Substitutions in a minibinder against a bacterial protein tyrosine phosphatase

The target is a bacterial protein tyrosine phosphatase, with this sequence: MKNLSFLVICTGNSCRSQMAEAYLRHFAKIHNLKASIFSAGIEAHGVNPKVIDTLSDDNIDISKHTSNTIDEYIKHDISHIITVCDHANENCPIFPKKTIKTHQNFYDPTKATGSEHEINEAFKKTRIQIKKFCENYINQFI

Its binding site spans helices and loops, combining a nonpolar patch with charged and polar side chains. The starting design is a helical minibinder of 79 residues: NEQEELEDRFADLLAFLYKHVFKAKKRGFPRYYRKFSSLYEKLKAMIDNIDKEELKALEKEAKALKKEFEKAVAKRAAQ

The predicted pose of the binder on its target:
């Protein structure tokens, strides 16, 4: 059985890819799926505090997560790449070994405007969509 | 062994060039963006059969280009 290793990519590795990494890891653990799970961005913008809060609302702790760039992972033996924004899909590098790529764009809640409540609801909506995607994605490997 | 060493060097250069293509684009240096991109495309072309001498040449070109790019970045910052 080949080692499963997942790399989730977005622009800044601050929001959507952090959510996806967390939920992929969560569902992999629930199903006892042996996998390495990482996330990275075209840039490393640091983990957005609202993402930490939003995931905490679903009992997911990412306090030890870091924000990293894709070049850091090019030498890793990555089996599956998941791009979660269109910019990342367009700018994803090739990897030395063959990878299976999946793309699913999610709304960037950091662009949300309005009241604090409306902004928090945008983060929650994106989180819920990413959670559902990650559950379905992991189920392919069970 | 020699093949594993070549693959490691290939991966190192791939990471290096990808990083600098992005840096040149982000910082608004289109000439260096194009030059780093050209080297990146040349490197990609040998992914299925790494040529030791071509890899060595690309490593040398990339190092020289990085030096030129860093000077250009410093010059703009001094303005």
């Amino acid at each position: 059985m080949k080692n499963l290793s997942f790399l989730v990519i977005c622009t800044g590795n601050s929001c959507r890819s952090q959510m996806a990494e967390a939920y992929l890891r969560h569902f992999a653990k629930i199903h006892n799926l042996k996998a390495s799970i990482f996330s990275a961005g075209i840039e490393a913008h640091g983990v957005n505090p609202k993402v930490i809060d939003t995931l905490s609302d679903d009992n997911i702790d990412i306090s030890k997560h870091t924000s990293n760039t894709i070049d850091e992972y090019i030498k890793h033996d990555i089996s599956h790449i998941i791009t979660v924004c269109d910019h990342a899909n367009e700018n994803c590098p090739i990897f030395p070994k063959k990878t299976i790529k999946t793309h699913q764009n999610f709304y960037d809640p950091t662009k949300a405007t309005g009241s604090e409540h409306e902004i928090n609801e945008a983060f929650k909506k994106t989180r819920i969509q990413i959670k559902k995607f990650c559950e379905n994605y992991i189920n392919q490997f069970i | 062994n020699e093949q594993e060493e070549l693959e490691d060097r290939f991966a190192d250069l791939l990471a290096f060039l990808y990083k600098h293509v992005f840096k040149a684009k982000k910082r608004g240096f289109p000439r260096y963006y194009r030059k780093f991109s050209s080297l990146y495309e040349k490197l990609k072309a040998m992914i299925d059969n790494i040529d030791k001498e071509e890899l060595k040449a690309l490593e040398k070109e990339a190092k020289a280009l990085k030096k030129e790019f860093e000077k250009a970045v410093a010059k703009r910052a001094a303005q």

On the target, Ile70, Ile74, Pro93, Ile94 and Pro96 supply nonpolar surface, as does Ile42, while Glu43, Asp71, Lys75 and Asn91 offer polar partners. All structures and outcomes here are computed, and none has been checked by experiment. Each trial alters the template, meaning the best design so far, which at first is the starting design.

Trial 1. Binder Tyr40, in helix 2, hydrogen-bonds to the backbone of target Ile94. What is the likely effect of Y40F?

Prediction: Likely a large loss in binding. The variant cannot be placed reliably on the target. Phenylalanine keeps the ring and lacks only the hydroxyl, which suggests that the hydrogen bond is an anchor.

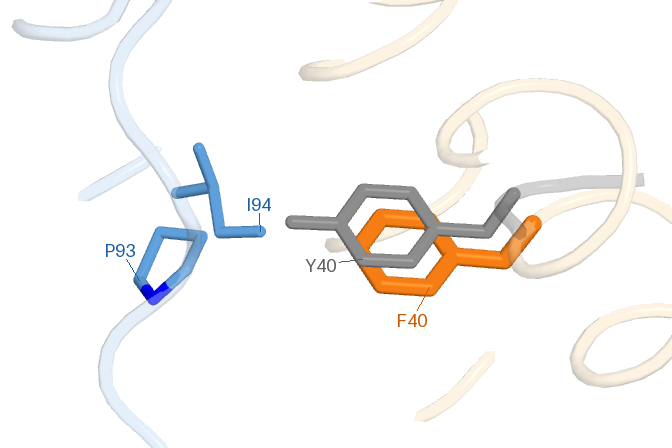
Y40F beside target Pro93 and Ile94, with the old side chain gray, the new one orange and target residues blue. In every panel, a dashed line is a polar contact in that particular model; some don't hold up in repeat predictions, and the text doesn't count them.

Trial 2. Binder Lys26 forms a salt bridge with target Glu43, and binder Ile47, in a loop, rests on target Pro96. Should K26D with I47W be considered a downgrade?

Prediction: Yes, a large one, with no dependable binding arrangement. Aspartate may repel Glu43 and tryptophan may crowd the target loop, but their effects cannot be separated.

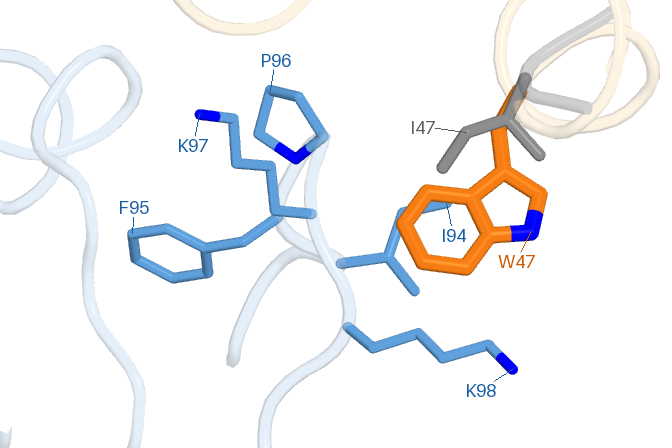
I47W beside the target stretch from Ile94 to Lys98.

Trial 3. Binder Val21, in helix 1, has no lasting contact with the target. How does V21T rate as a modification?

Prediction: Neutral, most likely, so the template stays. Threonine makes no steady contact either, which may explain why its polarity is tolerated. Binder Ala15 loses contact with target Asp71 at no evident cost.

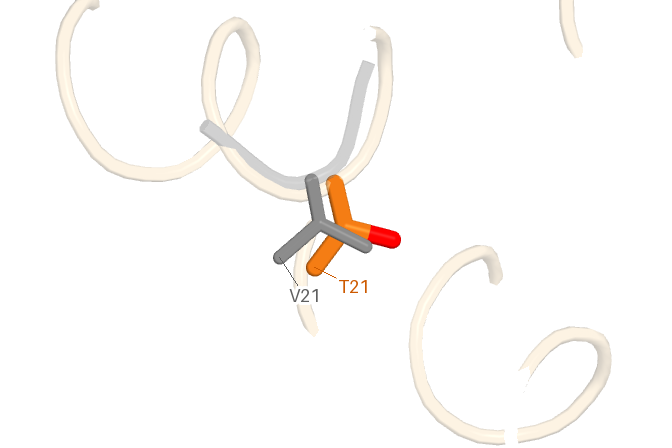
V21T, with no target residue close enough to draw.

Trial 4. Binder Asp8, in helix 1, forms a salt bridge with target Lys75. Might the D8W variant bind more poorly?

Prediction: No; binding should be similar, and Asp8 stays. Tryptophan finds no steady partner, while binder Phe10 gains contact with target Pro96. The bridge may be dispensable because binder Asp12 also pairs with Lys75.

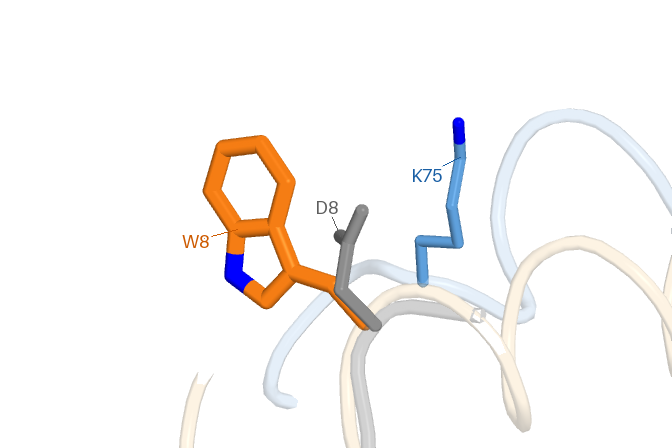
D8W beside target Lys75.

Trial 5. Binder Asp48 lies in a loop without consistently touching the target. What is the likely effect of D48N?

Prediction: Likely no real change, and the template stands. Asparagine is also unengaged, so the charge probably matters little. Contacts from binder Ala11 to target Lys75 and binder Ala15 to target Asp71 lapse.

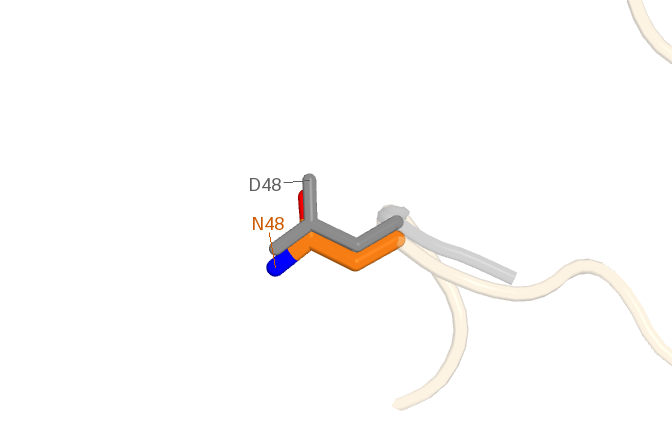
D48N, with no target residue near enough to show.

Trial 6. Binder Ile47 leans against target Pro96. Is I47V a downgrade from the template?

Prediction: No, essentially a lateral move, and it is not adopted. The shorter valine touches target Ile94 instead, apparently trading one nonpolar contact for a comparable one.

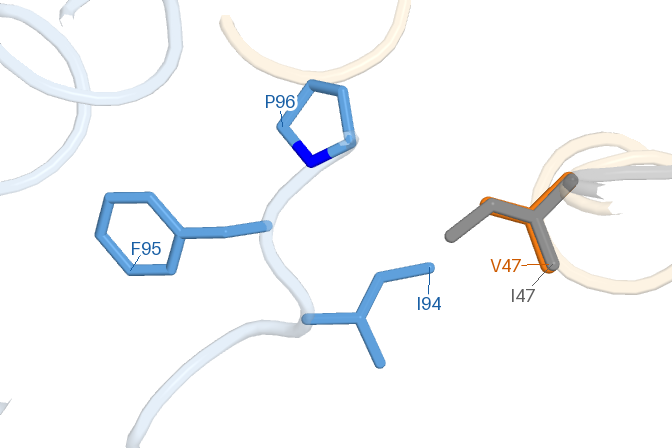
I47V beside target Ile94, Phe95 and Pro96.

Trial 7. Y40L puts a branched aliphatic side chain in place of binder Tyr40, which bonds to the backbone of target Ile94. How does it rate?

Prediction: Harmful, most likely. No trustworthy model of the complex emerges. Leucine cannot supply the hydrogen bond, and nonpolar bulk seems a poor replacement.

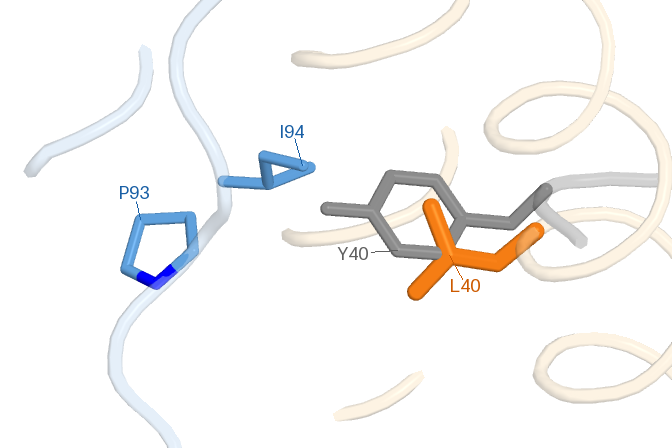
Y40L beside target Pro93 and Ile94.

Trial 8. Y40M replaces the same tyrosine, the partner of target Ile94, with flexible methionine. Might this variant bind more poorly?

Prediction: Yes, much poorer binding is expected, and its placement is uncertain. Phenylalanine, leucine and methionine differ in shape but all lack the hydroxyl, their likely shared defect. Tyr40 stays.

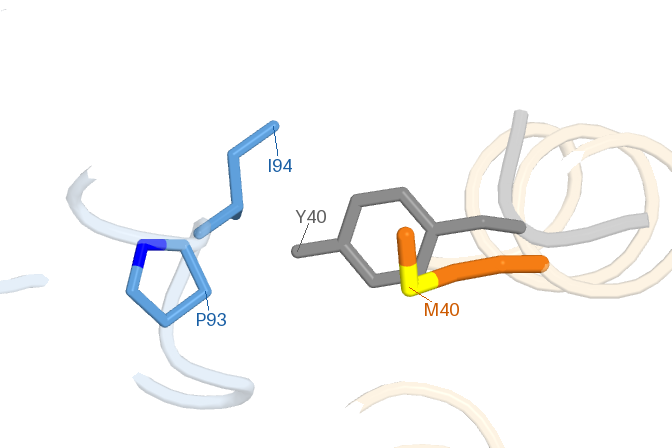
Y40M beside target Pro93 and Ile94.

Trial 9. Binder Tyr18, in helix 1, lies against target Ile70, Ile74 and Pro93 and hydrogen-bonds to the backbone of Asn91. What is the likely effect of Y18A?

Prediction: Likely a large loss in binding, with no convincing fit to the target. Alanine presumably leaves the nonpolar patch uncovered, and its methyl group cannot make the hydrogen bond.

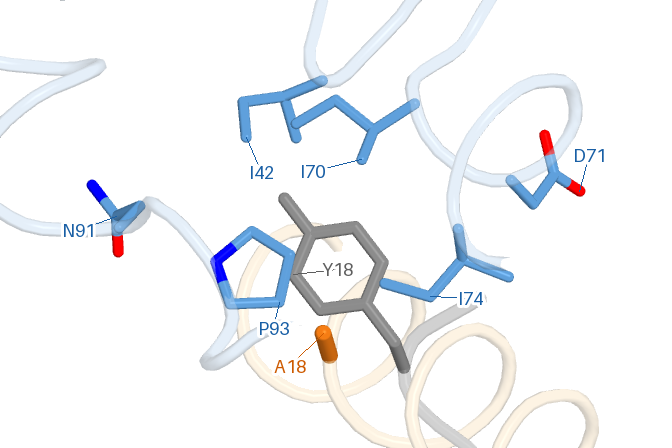
Y18A among target Ile42, Ile70, Asp71, Ile74, Asn91 and Pro93.

Trial 10. Binder Phe22, a turn further along helix 1, contacts target Ile42 and Glu43. Should F22I be considered a downgrade?

Prediction: No, an upgrade, and it becomes the template. Ile22 keeps the Ile42 contact but leaves Glu43, and binder Ala15 parts from target Asp71. An aliphatic side chain may suit Ile42 better than a broad ring that also presses on an acidic residue.

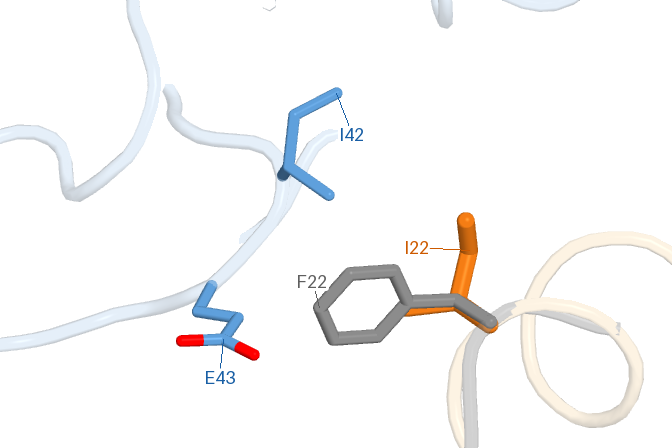
F22I beside target Ile42 and Glu43.

Trial 11. Binder Lys26, in helix 1, lies along target Glu43 and pairs with its charge. How does K26M rate?

Prediction: Beneficial, most likely, and it joins F22I in the template. Met26 only grazes target Ile42, Glu43 and His87. However, binder Lys25 gains a hydrogen bond to target Asn91, and binder Tyr18 reaches target Asp71. The benefit may come from the helix settling differently without the salt bridge.

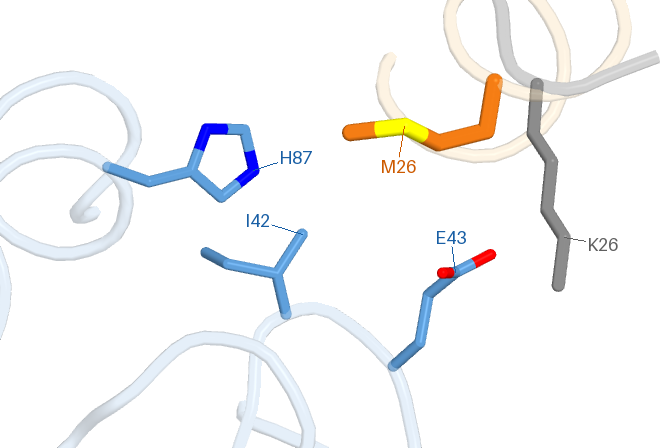
K26M beside target Ile42, Glu43 and His87.

Trial 12. Binder Lys44, in helix 2, touches target Ile94, while binder Ile47 touches target Pro96. Might K44V with I47W weaken binding?

Prediction: Yes, far poorer binding is expected, with no reliable docking. Both variants carrying Trp47 fare badly, casting suspicion on its bulk. Neither isolates it, though, and valine may lack the reach of Lys44.

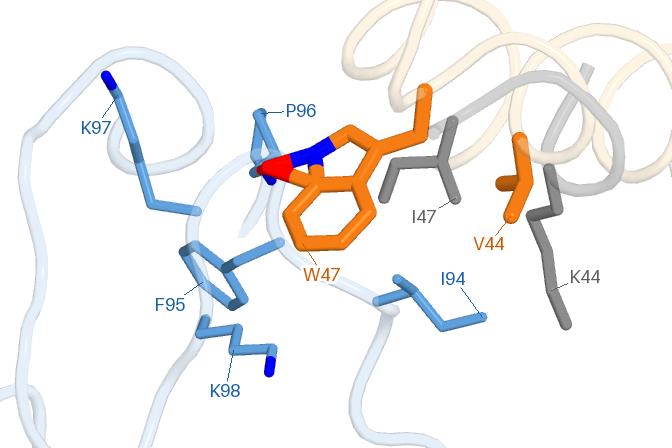
K44V and I47W beside the target stretch from Ile94 to Lys98.

Trial 13. Binder Lys25 now hydrogen-bonds to target Asn91. What is the likely effect of K25H?

Prediction: Likely a loss in binding, so lysine remains. His25 holds no steady contact, although binder Met26 settles against target Glu43. The shorter, stiffer histidine probably cannot reach Asn91, whose bond seems useful in this template.

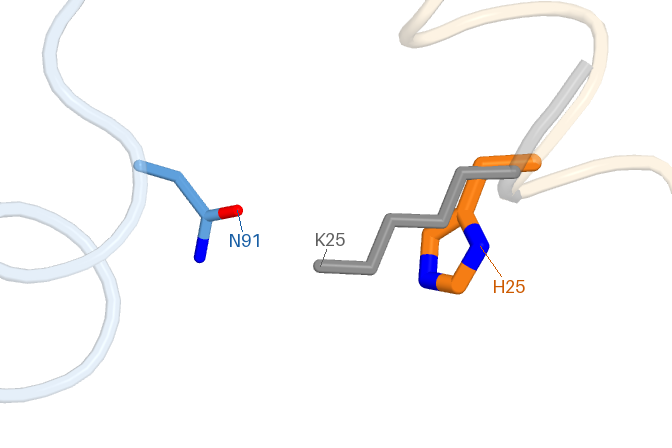
K25H beside target Asn91.

Trial 14. Binder Lys35, in helix 2, has no regular partner on the target. Is the charge reversal K35E a downgrade?

Prediction: No, essentially a lateral move, leaving the template unchanged. Binder Met26 gains contact with target Glu43, but Glu35 stays out of the interface, which probably explains why either charge serves.

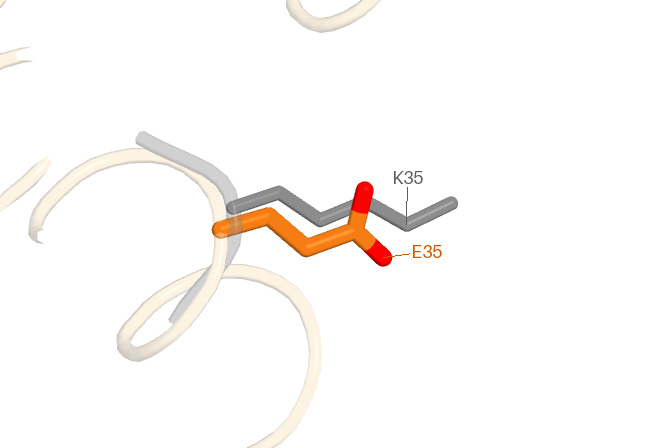
K35E, with no target residue within drawing distance.

Trial 15. In helix 1, binder Leu14 nestles among target Ile74, Ile94, Phe95 and Pro96, and binder Ala15 touches Ile74. How does L14W with A15Q rate?

Prediction: Very harmful, most likely. The model finds no credible bound arrangement. Both substitutions enlarge side chains in a closely fitted region, so crowding is plausible, though either could be responsible.

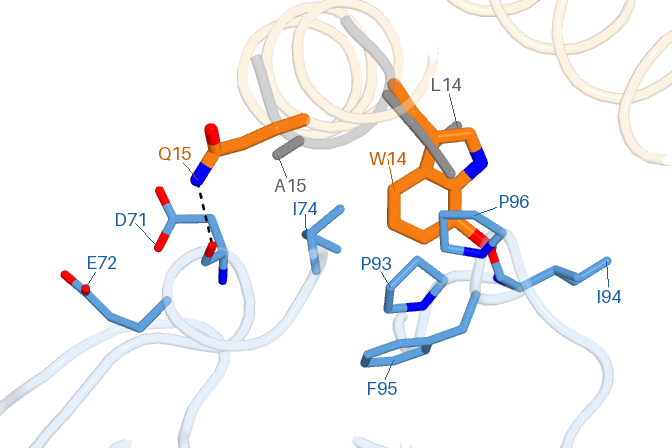
L14W and A15Q near target Asp71, Ile74 and the stretch from Pro93 to Pro96.

Trial 16. Binder Tyr18 now contacts target Ile70, Asp71, Ile74 and Pro93 and still bonds to the Asn91 backbone. Might Y18E bind more poorly?

Prediction: Yes, much poorer binding is expected, and the binder's position becomes doubtful. As with alanine, losing the ring and its hydroxyl is the likely cause. A negative charge near Asp71 may add to the cost.

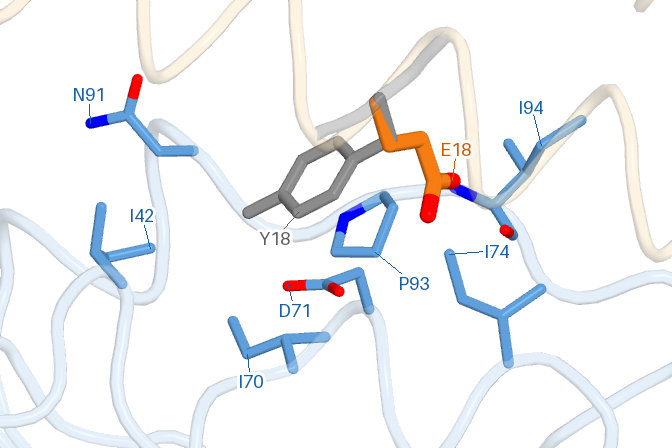
Y18E, laid onto the earlier design's pose, near target Ile70, Asp71, Ile74, Asn91 and Pro93.

Trial 17. Binder Ile22 touches target Ile42, whereas binder Lys52, in helix 3, has no persistent target contact. What is the likely effect of I22M with K52E?

Prediction: Likely a gain in binding, and both enter the template. Met22 spans target Ile42 and Asn91, while Glu52 remains unengaged. Binder Met26 also closes onto Ile42, and binder Tyr18 leaves target Asp71. Methionine's reach is a plausible explanation, but a contribution from the charge reversal cannot be excluded.

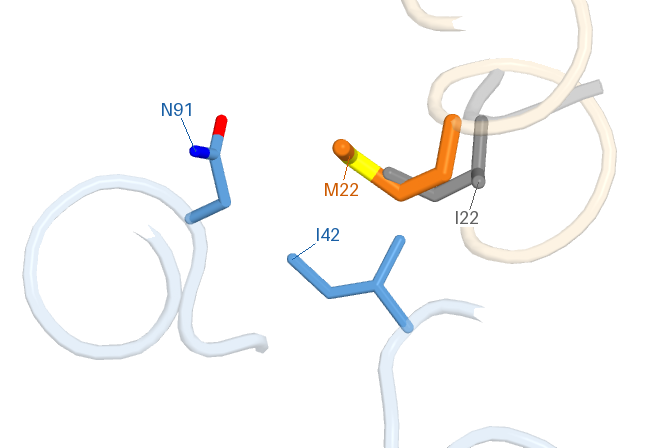
I22M beside target Ile42 and Asn91.

Trial 18. In this template, binder Lys25 still hydrogen-bonds to target Asn91. Should K25H be considered a downgrade here?

Prediction: No, essentially a lateral move, and it is not kept. His25 brushes target His87, and binder Tyr18 regains target Asp71. Unlike in trial 13, the template has Met22 touching Asn91, which may make the lysine's bond less important.

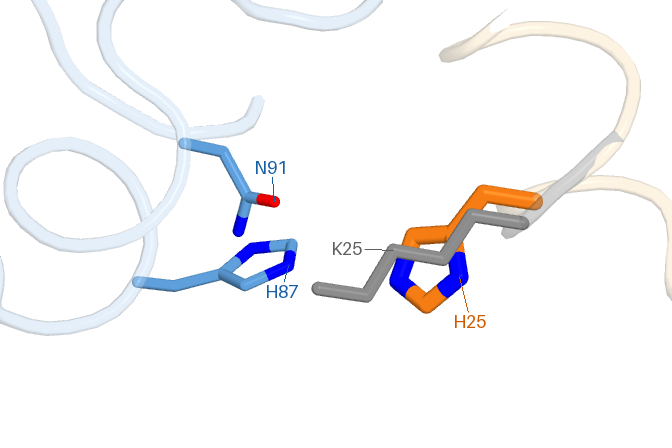
K25H beside target His87 and Asn91.

Trial 19. Binder Lys19, in helix 1, rests against target Asp71. How does K19I rate?

Prediction: Very harmful, most likely. Ile19 still touches Asp71, so the contacts alone do not explain the loss. One possibility is that the aspartate favors a positive neighbor over a branched nonpolar one.

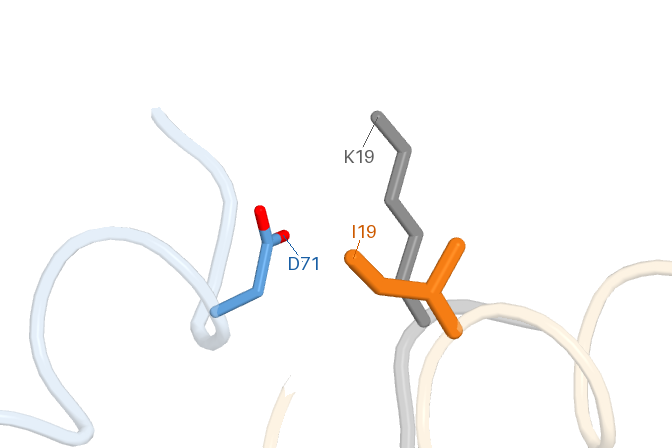
K19I beside target Asp71.

The best design overall comes from trial 17 and carries F22M, K26M and K52E relative to the start. Its interface is modelled with confidence, and it is predicted to bind far better than the starting design. Its sequence is: NEQEELEDRFADLLAFLYKHVMKAKMRGFPRYYRKFSSLYEKLKAMIDNIDEEELKALEKEAKALKKEFEKAVAKRAAQ

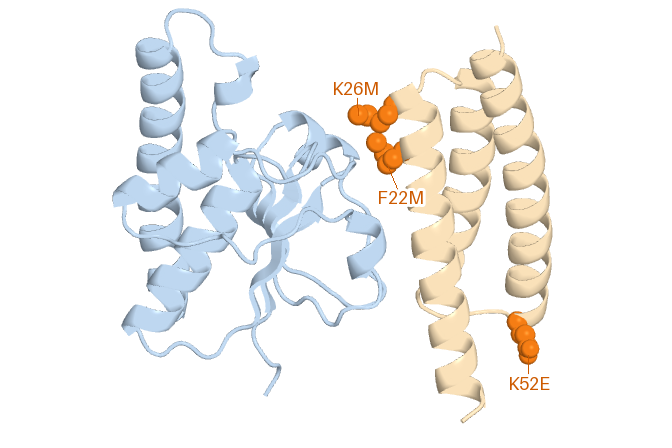
The whole final complex, with the target pale blue, the binder pale orange and side chains that differ from the start as orange spheres.

Against this target, the predictions favor tyrosines at binder positions 18 and 40. Tyr18 covers target Ile70 and Pro93 and bonds to the Asn91 backbone, while Tyr40 bonds to the Ile94 backbone. Around them, the favored binder side chains are modest and nonpolar: Leu14, Ala15, and isoleucine or valine at 47, together facing target Ile74, Ile94 and Pro96. Near target Ile42, the predictions prefer nonaromatic, nonpolar residues at binder positions 22 and 26, with methionine at both in the best design.

Among charged binder residues, they favor keeping Lys19 beside target Asp71. The value of Lys25 depends on the template, and the Asp8 salt bridge appears optional with Asp12 present. The changes to avoid, by these predictions, are replacing either tyrosine, putting isoleucine at 19, and enlarging 14 and 15 together. Tryptophan at 47 also looks risky, although it appears only alongside other substitutions.